# Substitutions in a minibinder against a VapC family toxin

The target is a type II toxin-antitoxin system VapC family toxin from the DPANN group.

Target sequence: MNQEKPGTEQIIYYDTYALYAIALGQENYLSFIKGFHIKTSLMNLYELYYSLLRDGKEQLAERFLLRILPNCIEITPNIVKNAAKFRLQYSKLKLSYIDCLGYNIAKSHNIKFLTGDPGFRDLPEVIFVR

Starting binder sequence: MSERDLKTYIDTLADILVAGSAEERYEIIERALEEAEADDDASDEFRERLRRVLELLEDEFRRQ

Predicted complex (target, then binder):
């Protein structure tokens, strides 16, 4: 009846910067391939795909998209509204549209936001790695 | 590293990233390293990168 959990892994929202760093094997993000259950969104995967295309790595972009797609959280109308208000409120930080969506998805699900964007460094529930 | 080695390394990382358990992550890297060690065309740099990942995952798996 009750399924034994092999260990409780914290759910973390991975932004485009984090996913890109992992895709390229960057050492400072390598430890984030373990110990956490990844969530993200289709908008972060859109930005990731573009970034990898720009680097000439379309096959890698395709593989990452397909493997991570099941771990996407839906962007709801409430998240859209909250992300827009958040971005306006913090306009001096010059945060990207996609990161504001991701942060507010994470907030709505009570999970931490993993990012390398220093604009988020001092915001609550952020894991900043660069 | 050759383009082939890099593709394999990144594919391995993607599979590990979305795996559902420490055991699954360890099995993925263990198999990838076994295949790389058997491949005469694989570079030493590629094998070393896989060993670094194995070290990271070995601690996770053993402490489960």
């Amino acid at each position: 009846m009750n399924q034994e959990k092999p260990g409780t892994e914290q759910i973390i929202y991975y932004d485009t910067y984090a996913l890109y760093a992992i895709a390229l094997g960057q050492e400072n993000y390598l430890s984030f391939i373990k110990g956490f259950h990844i969530k993200t969104s289709l908008m972060n995967l859109y930005e990731l795909y573009y970034s990898l295309l720009r680097d000439g790595k379309e096959q890698l972009a395709e593989r990452f998209l397909l493997r991570i797609l099941p771990n996407c959280i839906e962007i709801t109308p409430n998240i859209v509204k909250n992300a827009a208000k958040f971005r306006l409120q913090y306009s001096k930080l010059k945060l990207s549209y996609i990161d504001c969506l991701g942060y507010n998805i994470a907030k709505s699900h009570n999970i931490k936001f993993l990012t390398g964007d220093p604009g988020f460094r001092d915001l609550p529930e952020v894991i900043f790695v660069r | 590293m050759s383009e082939r080695d890099l593709k394999t390394y990144i594919d391995t990382l993607a599979d590990i990233l979305v795996a559902g358990s420490a055991e699954e992550r360890y099995e993925i890297i263990e198999r990838a390293l076994e295949e790389a060690e058997a491949d005469d065309d694989a570079s030493d740099e590629f094998r070393e990168r896989l060993r670094r990942v194995l070290e990271l995952l070995e601690d996770e798996f053993r402490r489960q």

Every structure and outcome here is computed rather than measured, so all statements about binding are predictions.

Trial 1. D40P scores about level with the starting design, which serves as the reference. Binder position 40 lies in a loop, and neither aspartate nor proline makes a lasting contact with the target. Proline restricts the backbone, but this loop appears to tolerate it. The substitution is not kept.

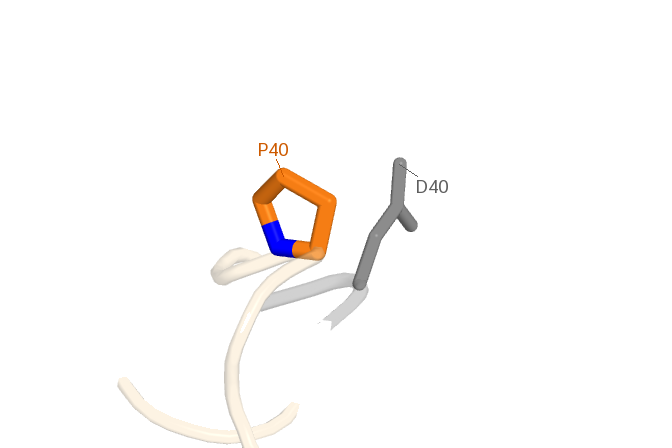
Close-up of D40P, with the old side chain gray and the new one orange; target residues are blue in these views, but none is near enough to appear here. Only one of the repeated predictions is pictured each time, with dashes for its possible hydrogen bonds; the text follows the consensus of the predictions, so the two can differ.

Trial 2. V53I is on a par with the reference and is not adopted. In the binder's third helix, V53 rests against target L30. Isoleucine keeps the branched, nonpolar character and adds a carbon, but the variant's pose is too uncertain to show how it fits.

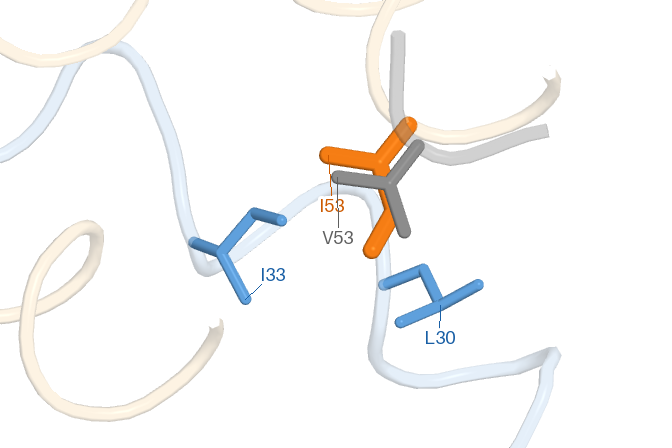
V53I beside target L30 and I33.

Trial 3. R52T leaves the score essentially unchanged. Binder R52, also in helix 3, forms a salt bridge with target E27, whereas the short, neutral threonine only grazes target L30. The bridge therefore seems to contribute little, as is common when water can readily solvate both charges. The reference keeps R52.

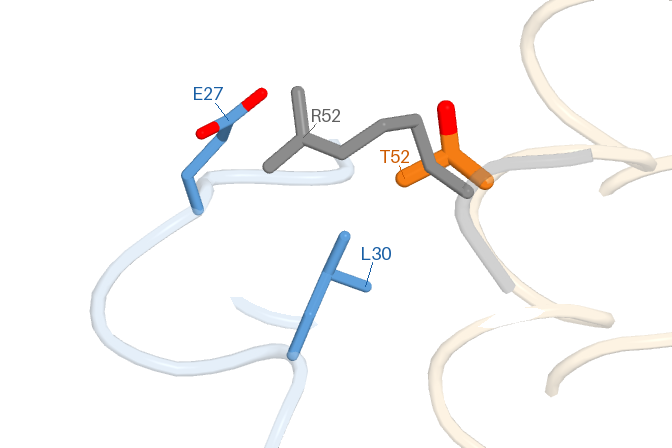
R52T with target E27 and L30.

Trial 4. Q64N neither gains nor loses appreciably and is set aside. The binder's last residue has no persistent partner on the target as glutamine, and the model cannot place the asparagine variant reliably. Shortening an amide side chain at a loose chain end would be expected to matter little.

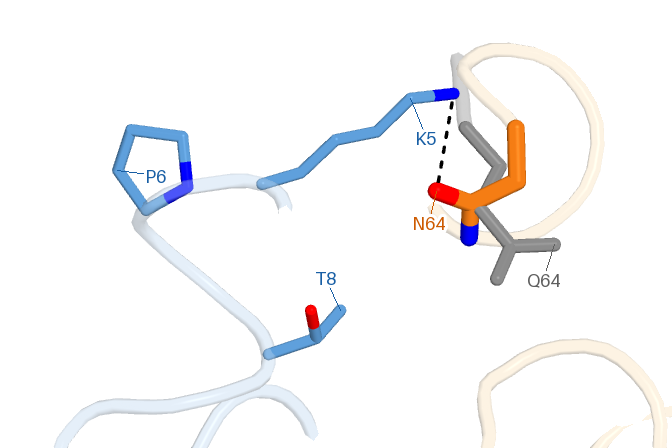
Q64N near target K5, P6 and T8.

Trial 5. I16V/V53E is inferior by the score, and the reference stands. Binder I16, in helix 1, lies against target I33, and binder V53 against target L30. Valine shortens the first side chain, while glutamate brings a charge to a nonpolar neighbor. Either could be costly, but the two are not tested separately and the variant has no dependable pose.

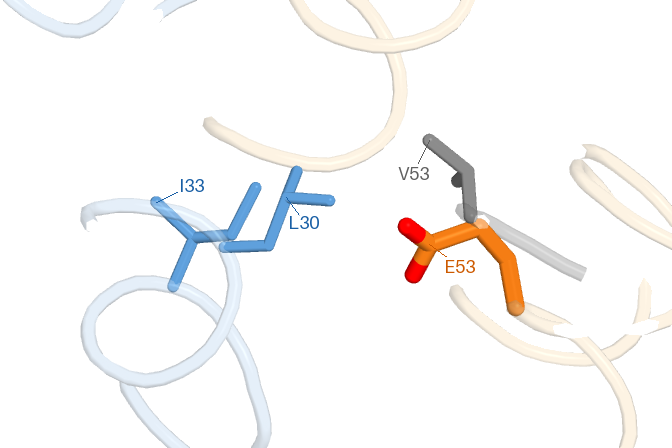
V53E, one of the two substitutions, with target L30 and I33.

Trial 6. I10G is far superior by the score and becomes the reference. In helix 1, binder I10 presses against target A23, L60 and F64, which glycine only brushes. Elsewhere, binder K7 gains contact with target Q59, and binder L56 with target I33. The result is surprising, since glycine gives up hydrophobic surface and usually destabilizes a helix. A plausible reading is that isoleucine holds the helix off the target, and that removing it lets other side chains settle into place.

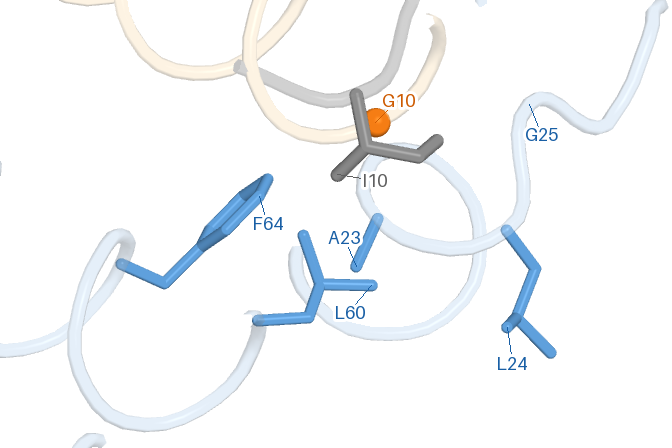
I10G facing target A23, L24, G25, L60 and F64.

Trial 7. With L17E, the design is far inferior to the new reference. Binder L17 extends from helix 1 into a hydrophobic cluster formed by target Y14, I38 and I68. No trustworthy pose emerges for the glutamate variant. The likely problem is that a carboxylate here would have to shed its water with no positive charge to compensate. Leucine stays.

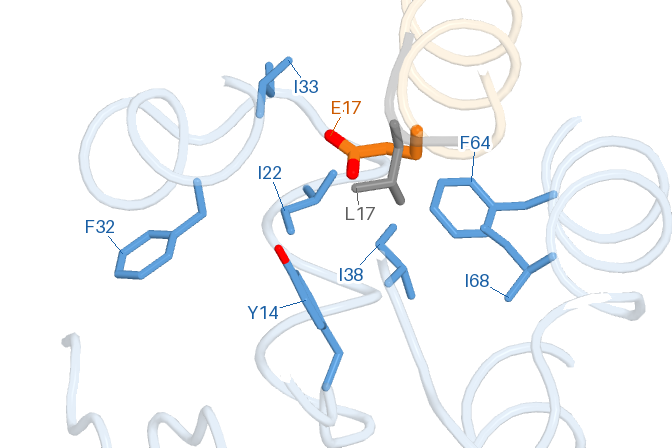
L17E among target Y14, I22, F32, I33, I38, F64 and I68.

Trial 8. D15P also proves far inferior by the score and is discarded. In the reference, binder D15 forms salt bridges with target R63 and R67. Proline cannot pair with either, and it lacks the backbone NH that would hydrogen-bond within helix 1. Since the variant's placement is unresolved, the loss could reflect the missing charge, a distorted helix or both.

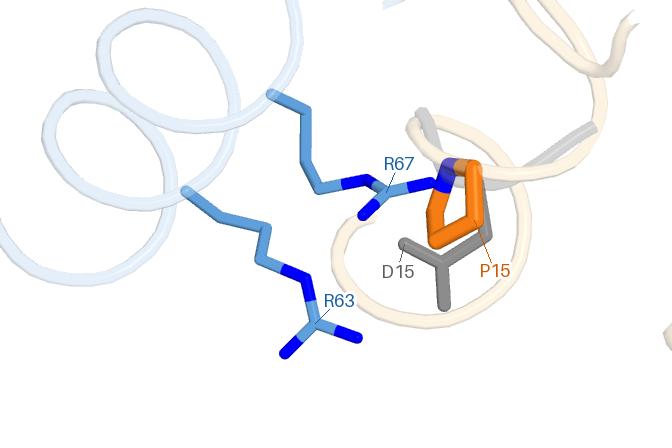
D15P, with the variant laid onto the earlier design's pose, beside target R63 and R67.

Trial 9. The score rates L13Y/Q64L far inferior, so neither substitution is retained. Binder L13, in helix 1, lightly touches target I22, G25, L30 and I33, while binder Q64 has no regular contact. Position 13 is thus the likelier cause, perhaps because a rigid ring with a polar hydroxyl fits poorly there. This remains an inference, as the substitutions come together and the variant's pose is uncertain.

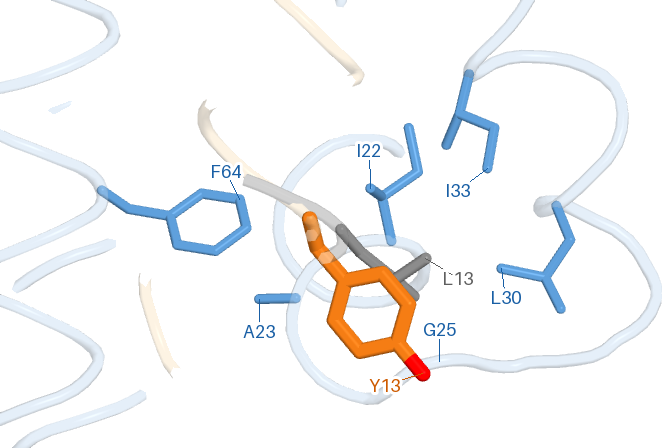
L13Y surrounded by target I22, A23, G25, L30, I33 and F64.

Trial 10. K7Y is far superior to the reference and replaces it, carrying G10 along. Binder K7, early in helix 1, meets only target Q59, but tyrosine spreads across Q59, L60 and R63. Its broad ring can cover both a leucine and the flat end of an arginine, and the substitution also removes a positive charge near R63. These advantages apparently outweigh the accompanying loss of the salt bridge from binder D15 to target R63.

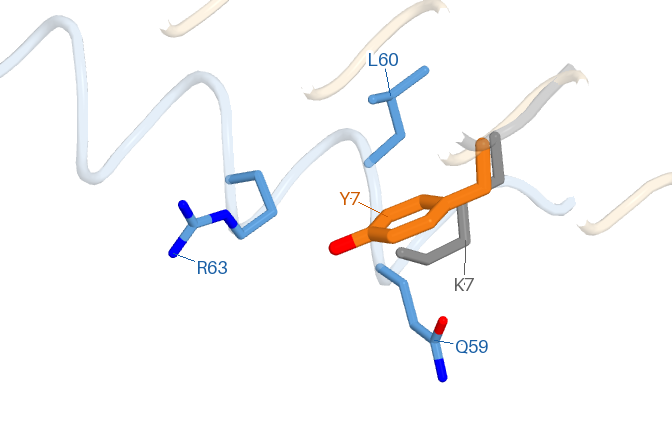
K7Y against target Q59, L60 and R63.

Trial 11. Y7R comes out far inferior by the score. Arginine lies along target Q59 and hydrogen-bonds to it, but gives up tyrosine's contacts with target L60 and R63. Binder L13 also loses its hold on target L30. Both lysine and arginine fare much worse than tyrosine, which suggests that this site prefers a neutral ring to a flexible cation. Y7 remains.

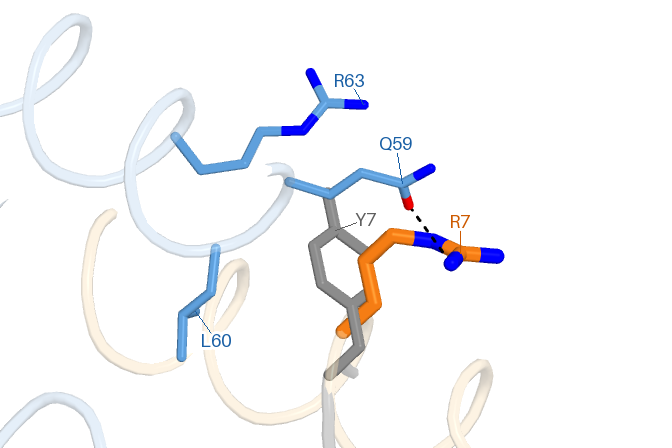
Y7R with target Q59, L60 and R63.

Trial 12. A14F/R25K yields a far inferior score and is dropped. In helix 1, binder A14 sits against target F64 and R67; phenylalanine keeps F64, leaves R67 and reaches L19, I22, A23 and I68. In helix 2, lysine preserves the salt bridge from binder R25 to target E9 but loses contact with target K34. Binder V53 gains target L30, while binder L56 slips off target I33. The ring may be wedging the helix out of position despite its wider contacts, although R25K could share the blame.

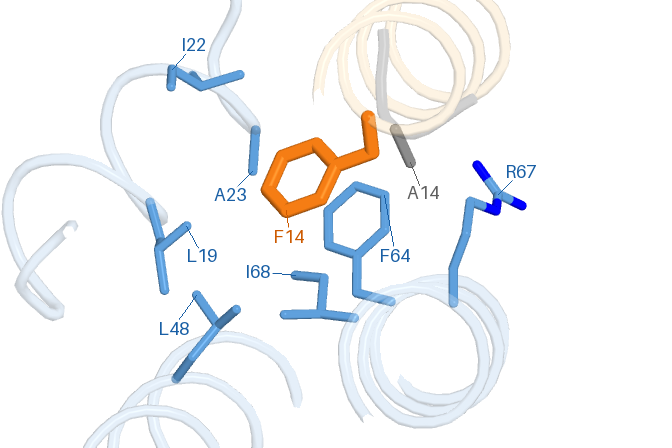
A14F among target L19, I22, A23, L48, F64, R67 and I68.

Trial 13. A14L/L56M is superior by the score, and both substitutions enter the reference. Binder L14 retains alanine's contacts with target F64 and R67 and adds R63 and I68. In helix 3, methionine covers the same target residues as binder L56 did: L30, I33 and K34. Binder D15 recovers its salt bridge to target R63, while binder V18 eases away from target R67 and I68. Leucine may fill the space at position 14 without crowding it, but a better fit of the flexible methionine could equally contribute.

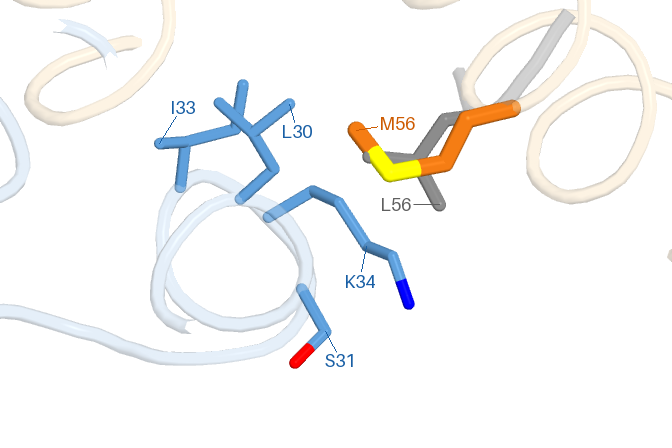
L56M beside target L30, S31, I33 and K34.

Trial 14. D11A roughly ties with the reference, which is unchanged. Binder D11, in helix 1, both touches target R63 and forms a salt bridge with it; alanine keeps only the touch. Binder Y7 switches from lying against R63 to hydrogen-bonding with it. The charge at position 11 seems dispensable, possibly because binder D15 also pairs with that arginine.

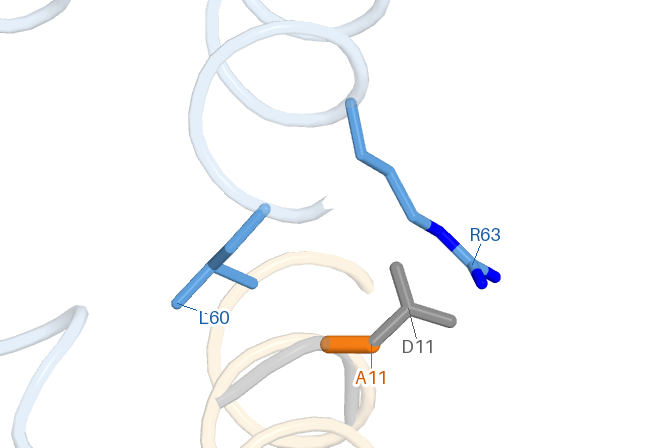
D11A with target L60 and R63.

Trial 15. D11N/V18F scores as inferior and is not carried forward. Asparagine replaces the salt bridge to target R63 with a hydrogen bond. Farther along helix 1, binder V18 only skims target I38, R67 and I68, whereas phenylalanine presses against these and N71. Binder D15 loses its bridge to target R67, binder L17 trades target I22 for I33, and binder E60 is no longer near the like charge of target E9. Since alanine is tolerated at position 11, bulk at position 18 is the more plausible culprit, though it is never tested alone.

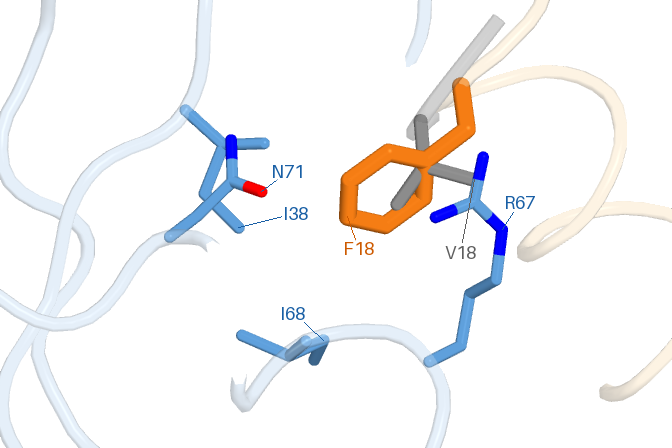
V18F against target I38, R67, I68 and N71.

Trial 16. For Y9P/D11E, the score is far inferior, and the pair is rejected. Binder Y9 lies over target G25, a contact that proline loses. Glutamate at position 11 meets target L60 instead of pairing with R63. Binder R49 gains a hydrogen bond to the backbone of target G25, but binder Y7 comes away from target Q59, L60 and R63 altogether. Proline probably disturbs the start of helix 1 and dislodges Y7, although the longer glutamate may also play a part.

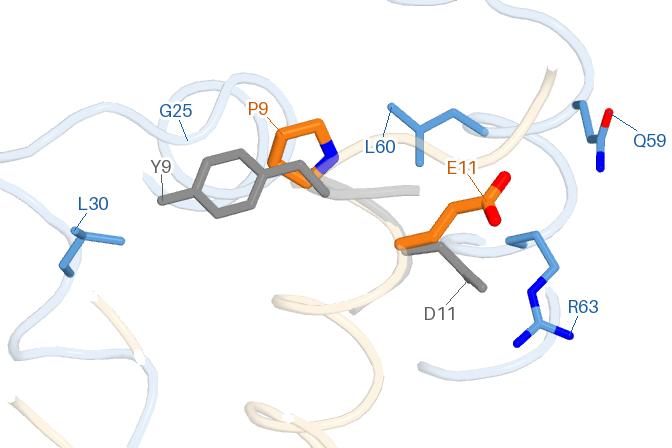
D11E and Y9P with target G25, L30, Q59, L60 and R63.

Trial 17. S21T makes no real difference to the score and is not kept. Binder S21, in the loop after helix 1, has no stable contact with the target. Threonine adds a methyl group and just reaches target E4, apparently too marginal an encounter to matter.

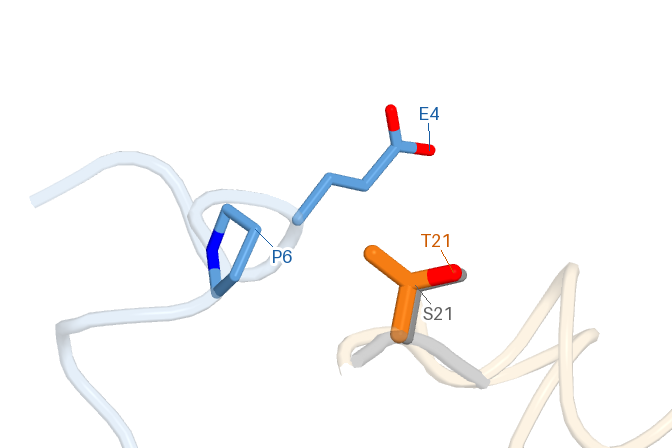
S21T near target E4 and P6.

The best design overall is the reference from trial 13. It carries K7Y/I10G/A14L/L56M, is far superior to the starting design by the score, and has a confidently predicted interface.

Final binder sequence: MSERDLYTYGDTLLDILVAGSAEERYEIIERALEEAEADDDASDEFRERLRRVLEMLEDEFRRQ

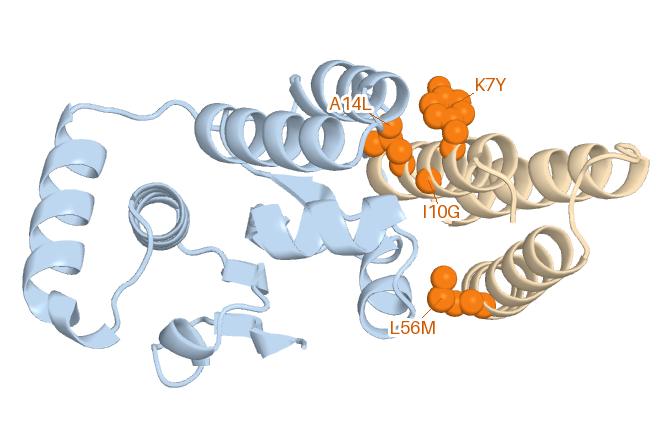
The whole final complex, with the target pale blue, the binder pale orange and the side chains that differ from the start shown as orange spheres.

The predictions favor a binder whose first helix fits closely along the target's hydrophobic surface, with side chains sized to each site. The clearest gains come from tyrosine at binder position 7, covering target Q59, L60 and R63, and from glycine in place of isoleucine at position 10, opposite target A23, L60 and F64. Binder position 17 needs a nonpolar residue such as leucine for target Y14, I22 and I38. Leucine at 14, beside target F64 and I68, and methionine at 56, across target L30, I33 and K34, are favored as a pair.

Around this core, the modelled interface keeps aliphatic binder residues at 13 and 16 for target L30 and I33, and aspartate at 15 for target R63 and R67. Binder R25, L57 and E60 gather around target K34, with R25 also pairing with target E9. The salt bridges from binder D11 and R52 each appear expendable, and the substitutions tried alone at 21, 40 and 64 offer no gain.

The predictions argue against a positive charge at binder position 7, a negative charge at 17 and proline within helix 1. More tentatively, because the evidence comes from paired substitutions, they also disfavor aromatic rings at 13, 14 and 18, and a shorter side chain at 16 combined with a charge at 53.